# Minibinder variants against bacterial D,D-heptose 1,7-bisphosphate phosphatase

Target sequence: MKTKIAFIDRDGALIEEPQDTFQVDRLDLLKILPGVIESLKLLRDQKYKLVMVTNQNGVGLTCFPTATFVEPQEEMLKIFKENGINFERVFVCPHLQEGGCDCRKPKTGLVDYFLTTVDLDRETSFMLGDRETDGQFAQNLDIRFFKVKTNKGIDLESLKSFISS

Starting binder: MLTLIDDVVEKLEEKFDDEEFKSSLRYFKDVMKGPDYDLDKEDIKNFAALFKWQWTRNGIDEDAVDEFYEEVEEELEEL

The two are predicted to dock like this:
């Protein structure tokens, strides 16, 4: 049986991306965007498995300690879980943009092994994100792309129309 | 510091059969050996904590994850 997966970016798509630092490194910076919880519930109800794929430049270095990333990340996941939403996997790439790696979107290295363990339904699966690199990630996996505007949340009716088409 | 990383990874690959864990140990090595980083002990500890967190979140065997973190900490304390 083929598996439907929604690959989902975090910053600018699910939660607000700070426009000065681009790092959600404190609890008070965690802001779940409008329509996100309702949209994730829709995807769950339509039998999508949810997989988070996020580029987090430099997490693990002194400038972005792991604990400061993990605290708001875990609070976000707790809020989702309290709403009946579970992510099947969370993939984090810590590489700096200049570092070059095979794990940083639009490259697919972070998910390559995971994808060997599932029979991906490429016709119904999609990437949800706010950047062109998310669209290129979708293209590299041969799946559809649902683009959102940075920090504007998810329009539920647009998403319903997208997954029905 | 590179031999420390190789020794930890090799030891864990020999002990655990979880293919998802072994595949993702490659990404830990990639971060530790990346050309853009001049990593100190604190950096390595932070990256190990990140991978421990991610693996735990993704359902990797808790014994493998705990031993990974313990091995990294032990090696760093001997430096």
């Amino acid at each position: 049986m083929k598996t439907k997966i929604a690959f989902i970016d975090r910053d600018g798509a699910l939660i607000e991306e700070p426009q000065d630092t681009f790092q959600v490194d404190r609890l008070d910076l965690l802001k779940i965007l409008p329509g996100v919880i309702e949209s994730l519930k829709l995807l769950r109800d339509q039998k999508y498995k949810l997989v988070m794929v996020t580029n987090q430049n430099g997490v693990g270095l002194t400038c972005f300690p792991t604990a400061t990333f993990v605290e708001p990340q875990e609070e976000m996941l707790k809020i989702f879980k309290e709403n009946g939403i579970n992510f099947e996997r969370v993939f984090v790439c810590p590489h700096l943009q200049e570092g070059g790696c095979d794990c940083r979107k639009p490259k697919t290295g972070l998910v390559d092994y995971f994808l060997t363990t599932v029979d991906l339904d490429r016709e119904t699966s999609f990437m949800l994100g706010d950047r062109e690199t998310d669209g290129q990630f979708a293209q590299n996996l041969d799946i559809r792309f649902f683009k959102v505007k940075t920090n504007k949340g998810i329009d539920l009716e647009s998403l319903k129309s997208f997954i029905s088409s | 510091m590179l031999t420390l990383i190789d020794d930890v990874v090799e030891k864990l690959e020999e002990k655990f059969d979880d293919e998802e864990f072994k595949s993702s140990l490659r990404y830990f090595k990639d971060v530790m050996k990346g050309p853009d980083y001049d990593l100190d002990k604190e950096d390595i500890k932070n990256f190990a904590a990140l991978f421990k967190w991610q693996w735990t979140r993704n359902g990797i065997d808790e014994d493998a994850v705990d031993e990974f973190y313990e091995e990294v900490e032990e090696e760093l304390e001997e430096l």

All structures here are predictions, and every binding outcome is inferred from them rather than measured.

## E19A, D43E, N58K

The starting binder is the first parent. Its E19 rests against target Y113, D43 grazes the target's G60–T62 loop, and N58 hydrogen-bonds to the backbone of target V90.

Predicted binding is weaker. E43 gains hydrogen bonds to target T62, but A19 hardly reaches Y113 and K58 loses the backbone bond. Lysine's positive charge may also sit poorly beside target R89.

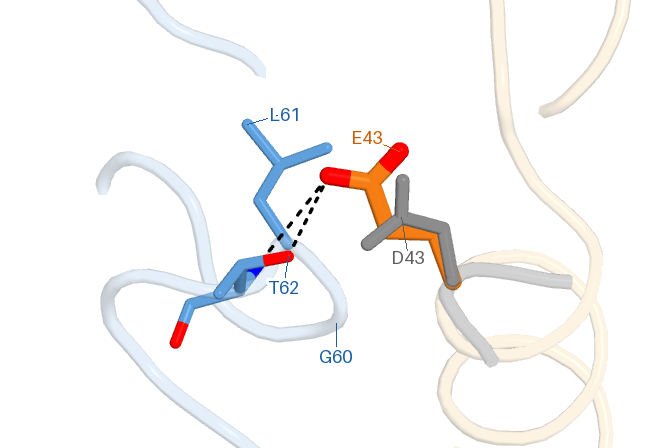
D43E beside target G60, L61 and T62, with the old side chain gray, the new one orange and the target blue. The close-ups each come from a single predicted structure, whose polar contacts are dashed; the description keeps to bonds found in a majority of the models.

## E20H, D36S, F47D, A49D

Binder E20 forms a salt bridge with target R89, and D36 skims target G100. F47 lies against the target's G60, L61 and P94, and A49 against its T66.

The modelled interface deteriorates. H20 gives up the salt bridge, and D47 makes only glancing contact. A carboxylate is probably a poor replacement for a ring on this largely nonpolar patch.

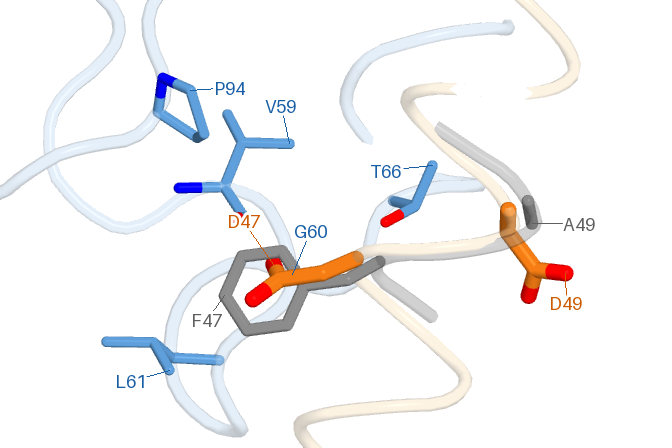
F47D and A49D with target V59, G60, L61, T66 and P94.

## E20N, Y37L, N46V, Q54M

Besides binder E20's salt bridge, these substitutions affect hydrogen bonds from Y37, N46 and Q54 to the target backbone at P94, T66 and V92, respectively.

Predicted affinity is far lower, and the binder cannot be placed reliably. Leucine, valine and methionine lack hydrogen-bonding side chains, so several anchors probably fail together.

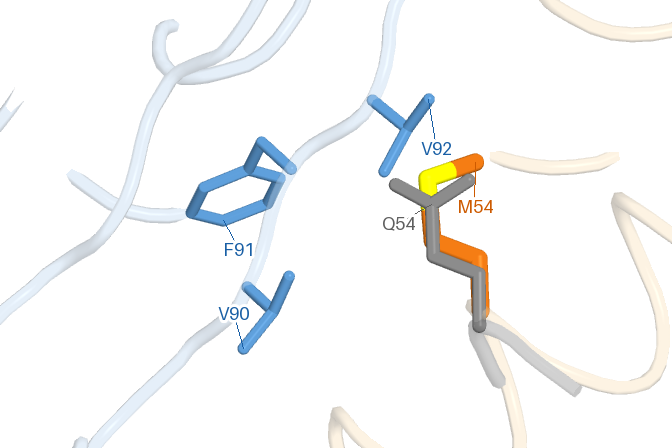
Q54M beside target V90, F91 and V92.

## D36K, L50A, W53N

Binder D36 is peripheral, while L50 contacts target V59, T66, F69 and P94. W53 covers target F69, V70, Q73 and V92 and hydrogen-bonds to E74.

The combination is predicted to be severely damaging, leaving no dependable binding mode. Shrinking both large side chains likely hollows out the hydrophobic centre of the interface.

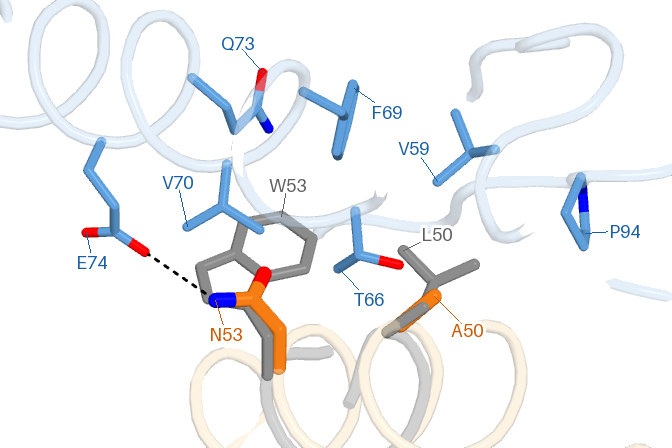
W53N and L50A with target V59, T66, F69, V70, Q73, E74 and P94.

## L50P, R57W, N58K

Binder L50 sits in that centre, R57 forms a salt bridge with target E74, and N58 bonds to the target's V90 backbone.

The modelled interaction gets much weaker, and the binder's position becomes uncertain. Proline probably distorts the helix carrying all these residues, and tryptophan cannot replace arginine's charge.

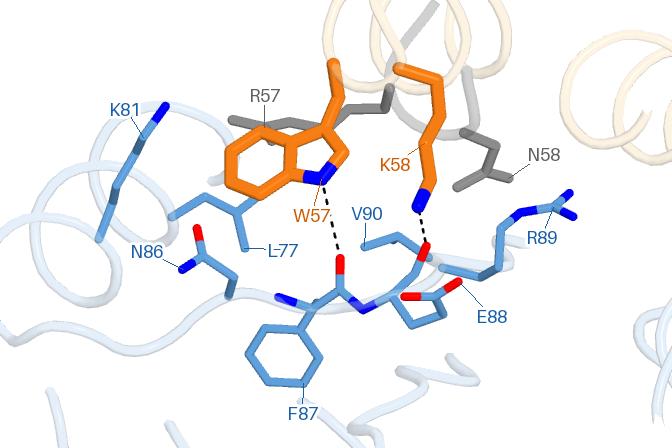
R57W and N58K near target L77, R89 and V90.

## E20D, Y27I, N46H, N58Q

Binder Y27 touches target C103 and hydrogen-bonds to the G109 backbone. E20, N46 and N58 make polar contacts with target R89, T66 and V90, respectively.

Predicted binding is much weaker. D20 keeps the salt bridge and I27 shifts to target L110, but each of I27, H46 and Q58 loses a bond to the target backbone. Binder W53 and Q54 also lose packing against target V92, so the cost may be spread across the interface.

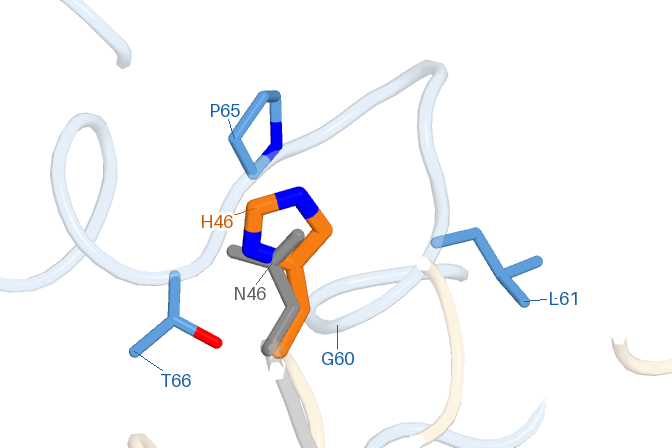
N46H beside target G60, L61, P65 and T66.

## E20Y, S23N, Y37T, R57I

Binder E20 and R57 form salt bridges with target R89 and E74. S23 touches target Y113, and Y37 lies on target L61 and L96.

Predicted affinity drops. Y20 and I57 find packing on target F91 and V90, but this apparently cannot offset losing both salt bridges and Y37's contacts, which the short T37 does not maintain.

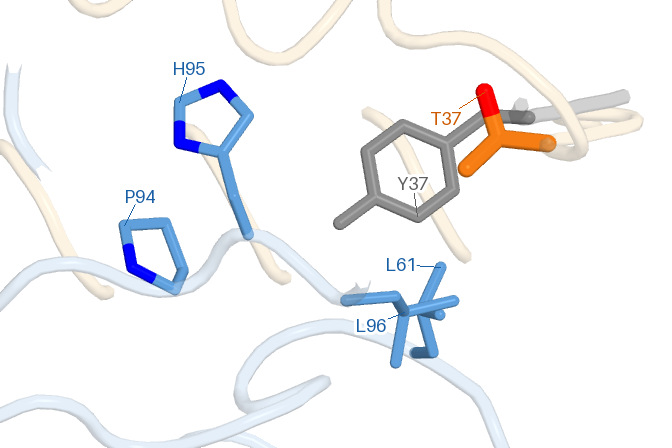
Y37T near target L61, P94, H95 and L96.

## V31I, F47M

Binder V31 contacts target P94 and H95, while F47 contacts target G60, L61 and P94.

The modelled interface improves, and this variant becomes the parent. Both residues keep their partners, and M47 adds a backbone-to-backbone hydrogen bond with target G60. Flexible methionine may let the helix settle closer, and isoleucine adds nonpolar bulk, though their contributions cannot be separated.

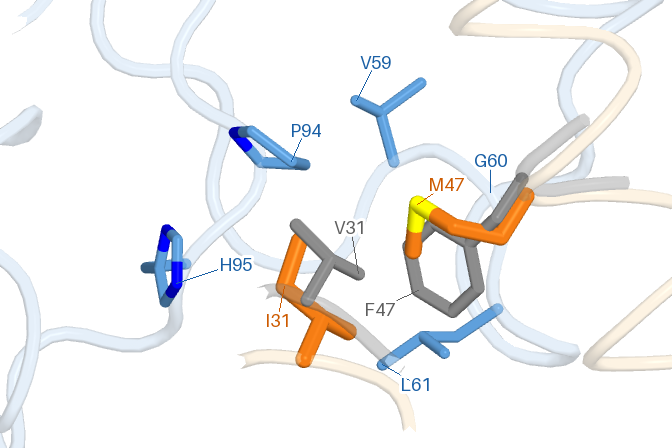
F47M and V31I with target V59, G60, L61, P94 and H95.

## I31T, M47T, W53T, N58Y

Binder I31 and M47 both touch target P94, W53 covers the target's F69–E74 stretch, and N58 bonds to its V90 backbone.

Predicted binding is far weaker, with no convincing placement of the binder. Small, polar threonines probably remove too much hydrophobic surface.

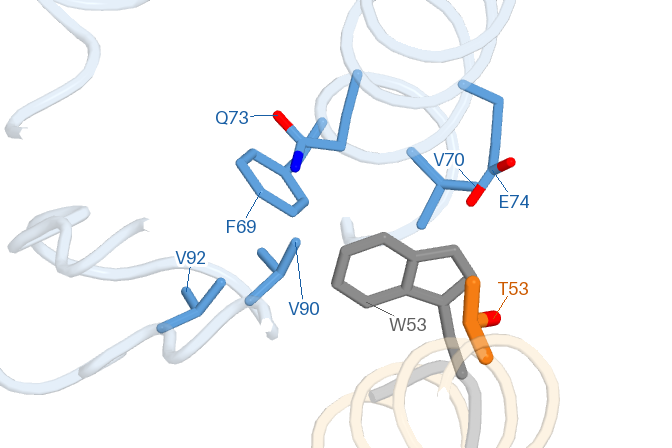
W53T with target F69, V70, Q73, E74, V90 and V92.

## E19M, Y27W, Y37L, W53T

In the parent, E19 touches target Y113, and Y27 hydrogen-bonds to target D102 and G109. Y37 rests on the target's L61 and L96, and W53 spans its F69–E74 stretch.

These substitutions are predicted to be highly damaging. M19 still touches Y113 and W27 packs without the hydrogen bonds, but L37 disengages and T53 reaches only target V70. Losing tryptophan's broad face is again a likely contributor.

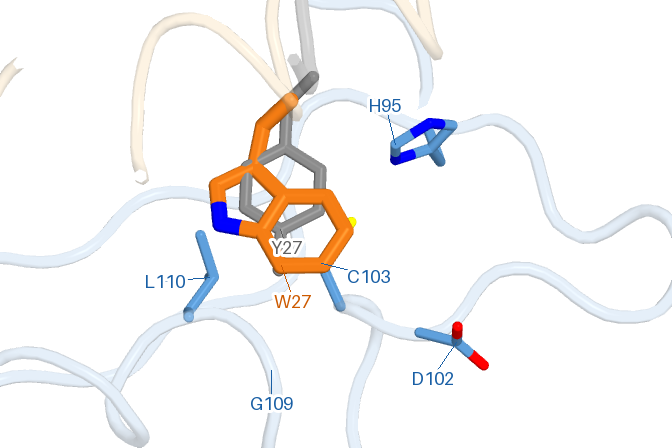
Y27W beside target H95, D102, C103, G109 and L110.

## Y27I, D36E, D43E, E62K

Binder Y27 lies along target D102, C103, G109 and L110, and D43 hydrogen-bonds to target T62. Binder D36 and E62 make no lasting contact.

The modelled interaction gets stronger, making this the new parent. I27 keeps only L110, while E36 hydrogen-bonds to target H95 and E43 adds packing on target L61. K62 stays clear of the target. The longer glutamates may help by reaching farther, but Y27I and D43E also appear in earlier, poorer variants, so neither guarantees a gain.

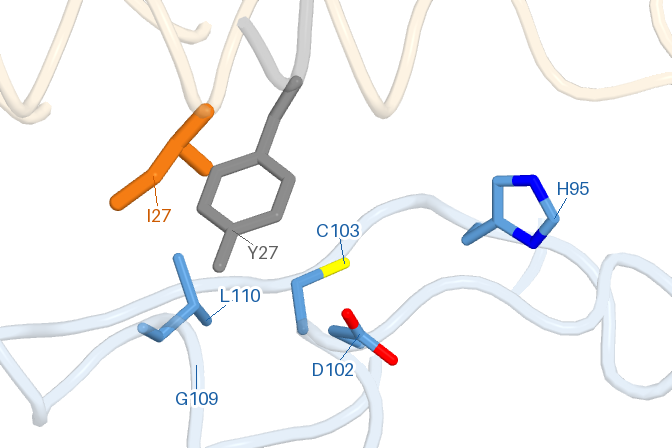
Y27I beside target H95, D102, C103, G109 and L110.

## E36T, L50H, R57A

Binder E36 bonds to target H95, L50 contacts target V59, F69 and P94, and R57 pairs with target E74.

Predicted affinity falls sharply. T36 and A57 lose their hold on the target. H50 reaches target T66 and V92 but leaves F69. A polar ring in this hydrophobic pocket, together with the missing salt bridge, probably explains much of the decline.

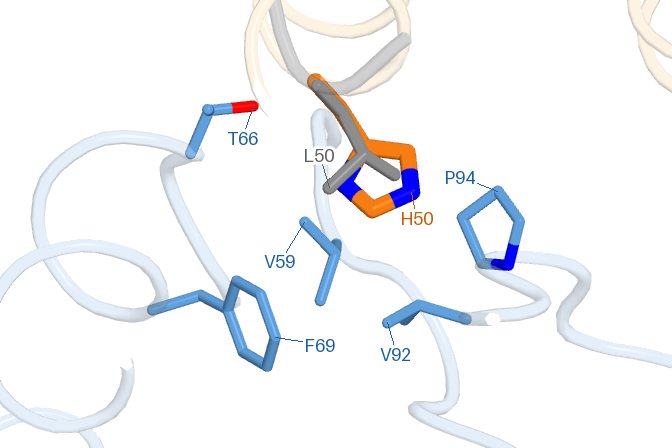
L50H with target V59, T66, F69, V92 and P94.

## E36N, E43S

Binder E36 and E43 hydrogen-bond to target H95 and T62, respectively.

The pair is predicted to be tolerated, with essentially no change, and the parent stays. N36 bonds to target Q97 instead, while S43 only brushes the target's G60–T62 loop. The glutamates' contacts therefore look dispensable, which leaves their role in the earlier gain uncertain.

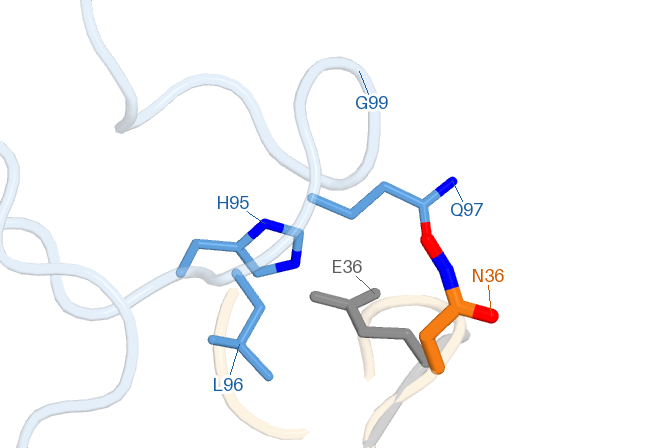
E36N near target H95, L96, Q97 and G99.

## D30A, N46D, L50F

Binder D30 has no stable target contact, N46 bonds to the backbone of target T66, and L50 occupies the pocket at target V59, F69 and P94.

Predicted binding is stronger, and all three substitutions carry forward. D46 adds a hydrogen bond to T66's side chain, and F50 extends to target T66 and V92, while A30 remains uninvolved. Phenylalanine probably fills the pocket better than leucine without histidine's polarity, although no variant tests it alone.

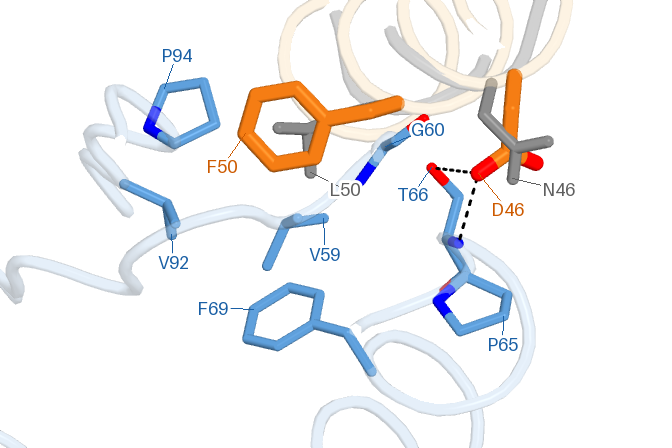
L50F and N46D with target V59, G60, P65, T66, F69, V92 and P94.

## G34L, L39Y, W53Y

Binder G34 makes no steady contact, L39 grazes target L61, and W53 stretches from target F69 to V92 while bonding to E74.

The modelled interaction gets weaker. L34 gains contact around target H95 and Y39 packs against L61. Y53 keeps the E74 bond but misses V92. Its smaller ring may cover the site less well, and replacing glycine may strain the binder's loop.

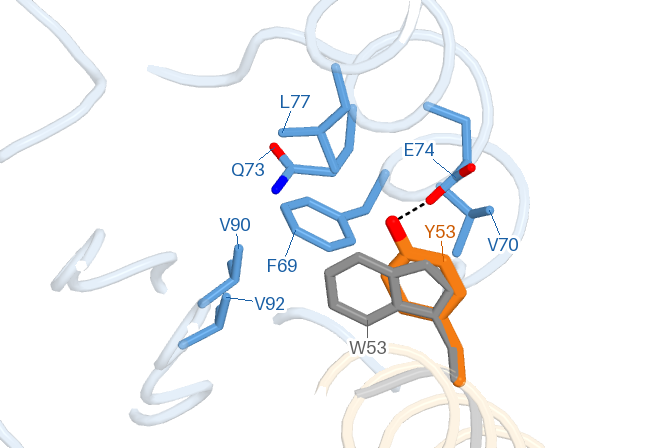
W53Y with target F69, V70, Q73, E74, L77, V90 and V92.

## S23D, L39R, F51L, R57K

Binder S23 touches target Y113, L39 and F51 skim target L61 and P94, and R57 forms its salt bridge with target E74.

Predicted affinity is lower. D23 and K57 keep their partners, R39 contacts L61, and L51 withdraws. Binder I31 loses target C103, and Y37 loses target H95 and L96. The substituted residues' own contacts do not explain the decline, which may reflect these indirect losses.

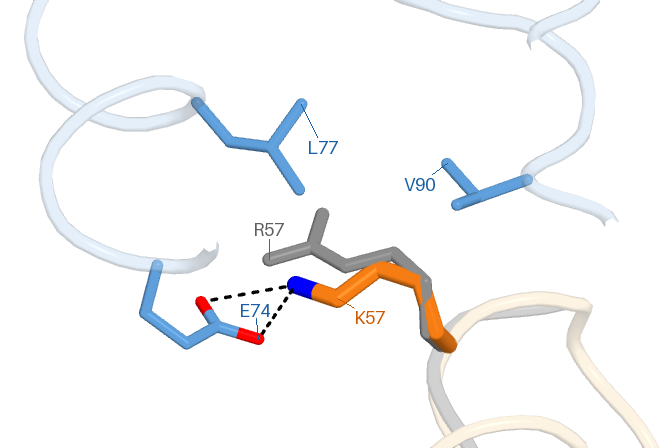
R57K beside target E74, L77 and V90.

## The best design

The D30A, N46D, L50F variant is best overall, with a confidently modelled interface and much stronger predicted binding than the start. It also inherits V31I, F47M, Y27I, D36E, D43E and E62K.

Final binder: MLTLIDDVVEKLEEKFDDEEFKSSLRIFKAIMKGPEYDLDKEEIKDMAAFFKWQWTRNGIDKDAVDEFYEEVEEELEEL

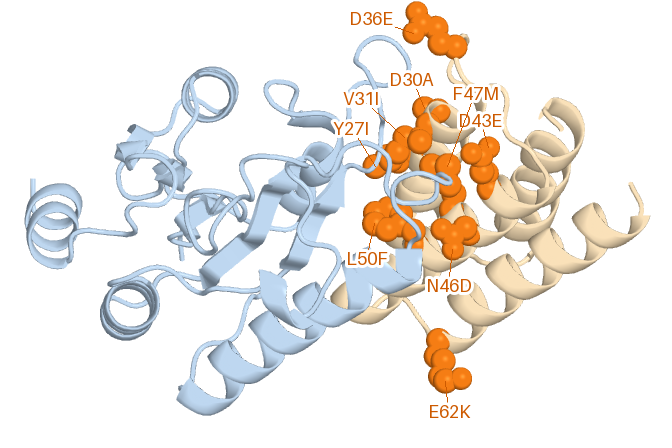
The final complex, with the target pale blue, the binder pale orange and side chains that differ from the start as orange spheres.

## What the predictions favor

The predictions favor a helix with a large hydrophobic centre: binder F50 against target V59, F69, V92 and P94, and W53 across target F69, V70 and V92, bonding to E74. Nonpolar I31 and M47 and aromatic Y37 suit the neighbouring target loops.

Around this centre, the favored binders keep an acid at 20 for target R89 and a base at 57 for target E74. D46 or N46, Q54 and N58 supply hydrogen bonds to the target backbone at T66, V92 and V90. Binder positions 36 and 43 appear more forgiving.

Since substitutions always come in groups, individual preferences remain inferences. The predictions argue against shrinking W53, putting small, polar or helix-breaking residues at 50, placing an acid at 47, and trading salt bridges or backbone hydrogen bonds for packing alone.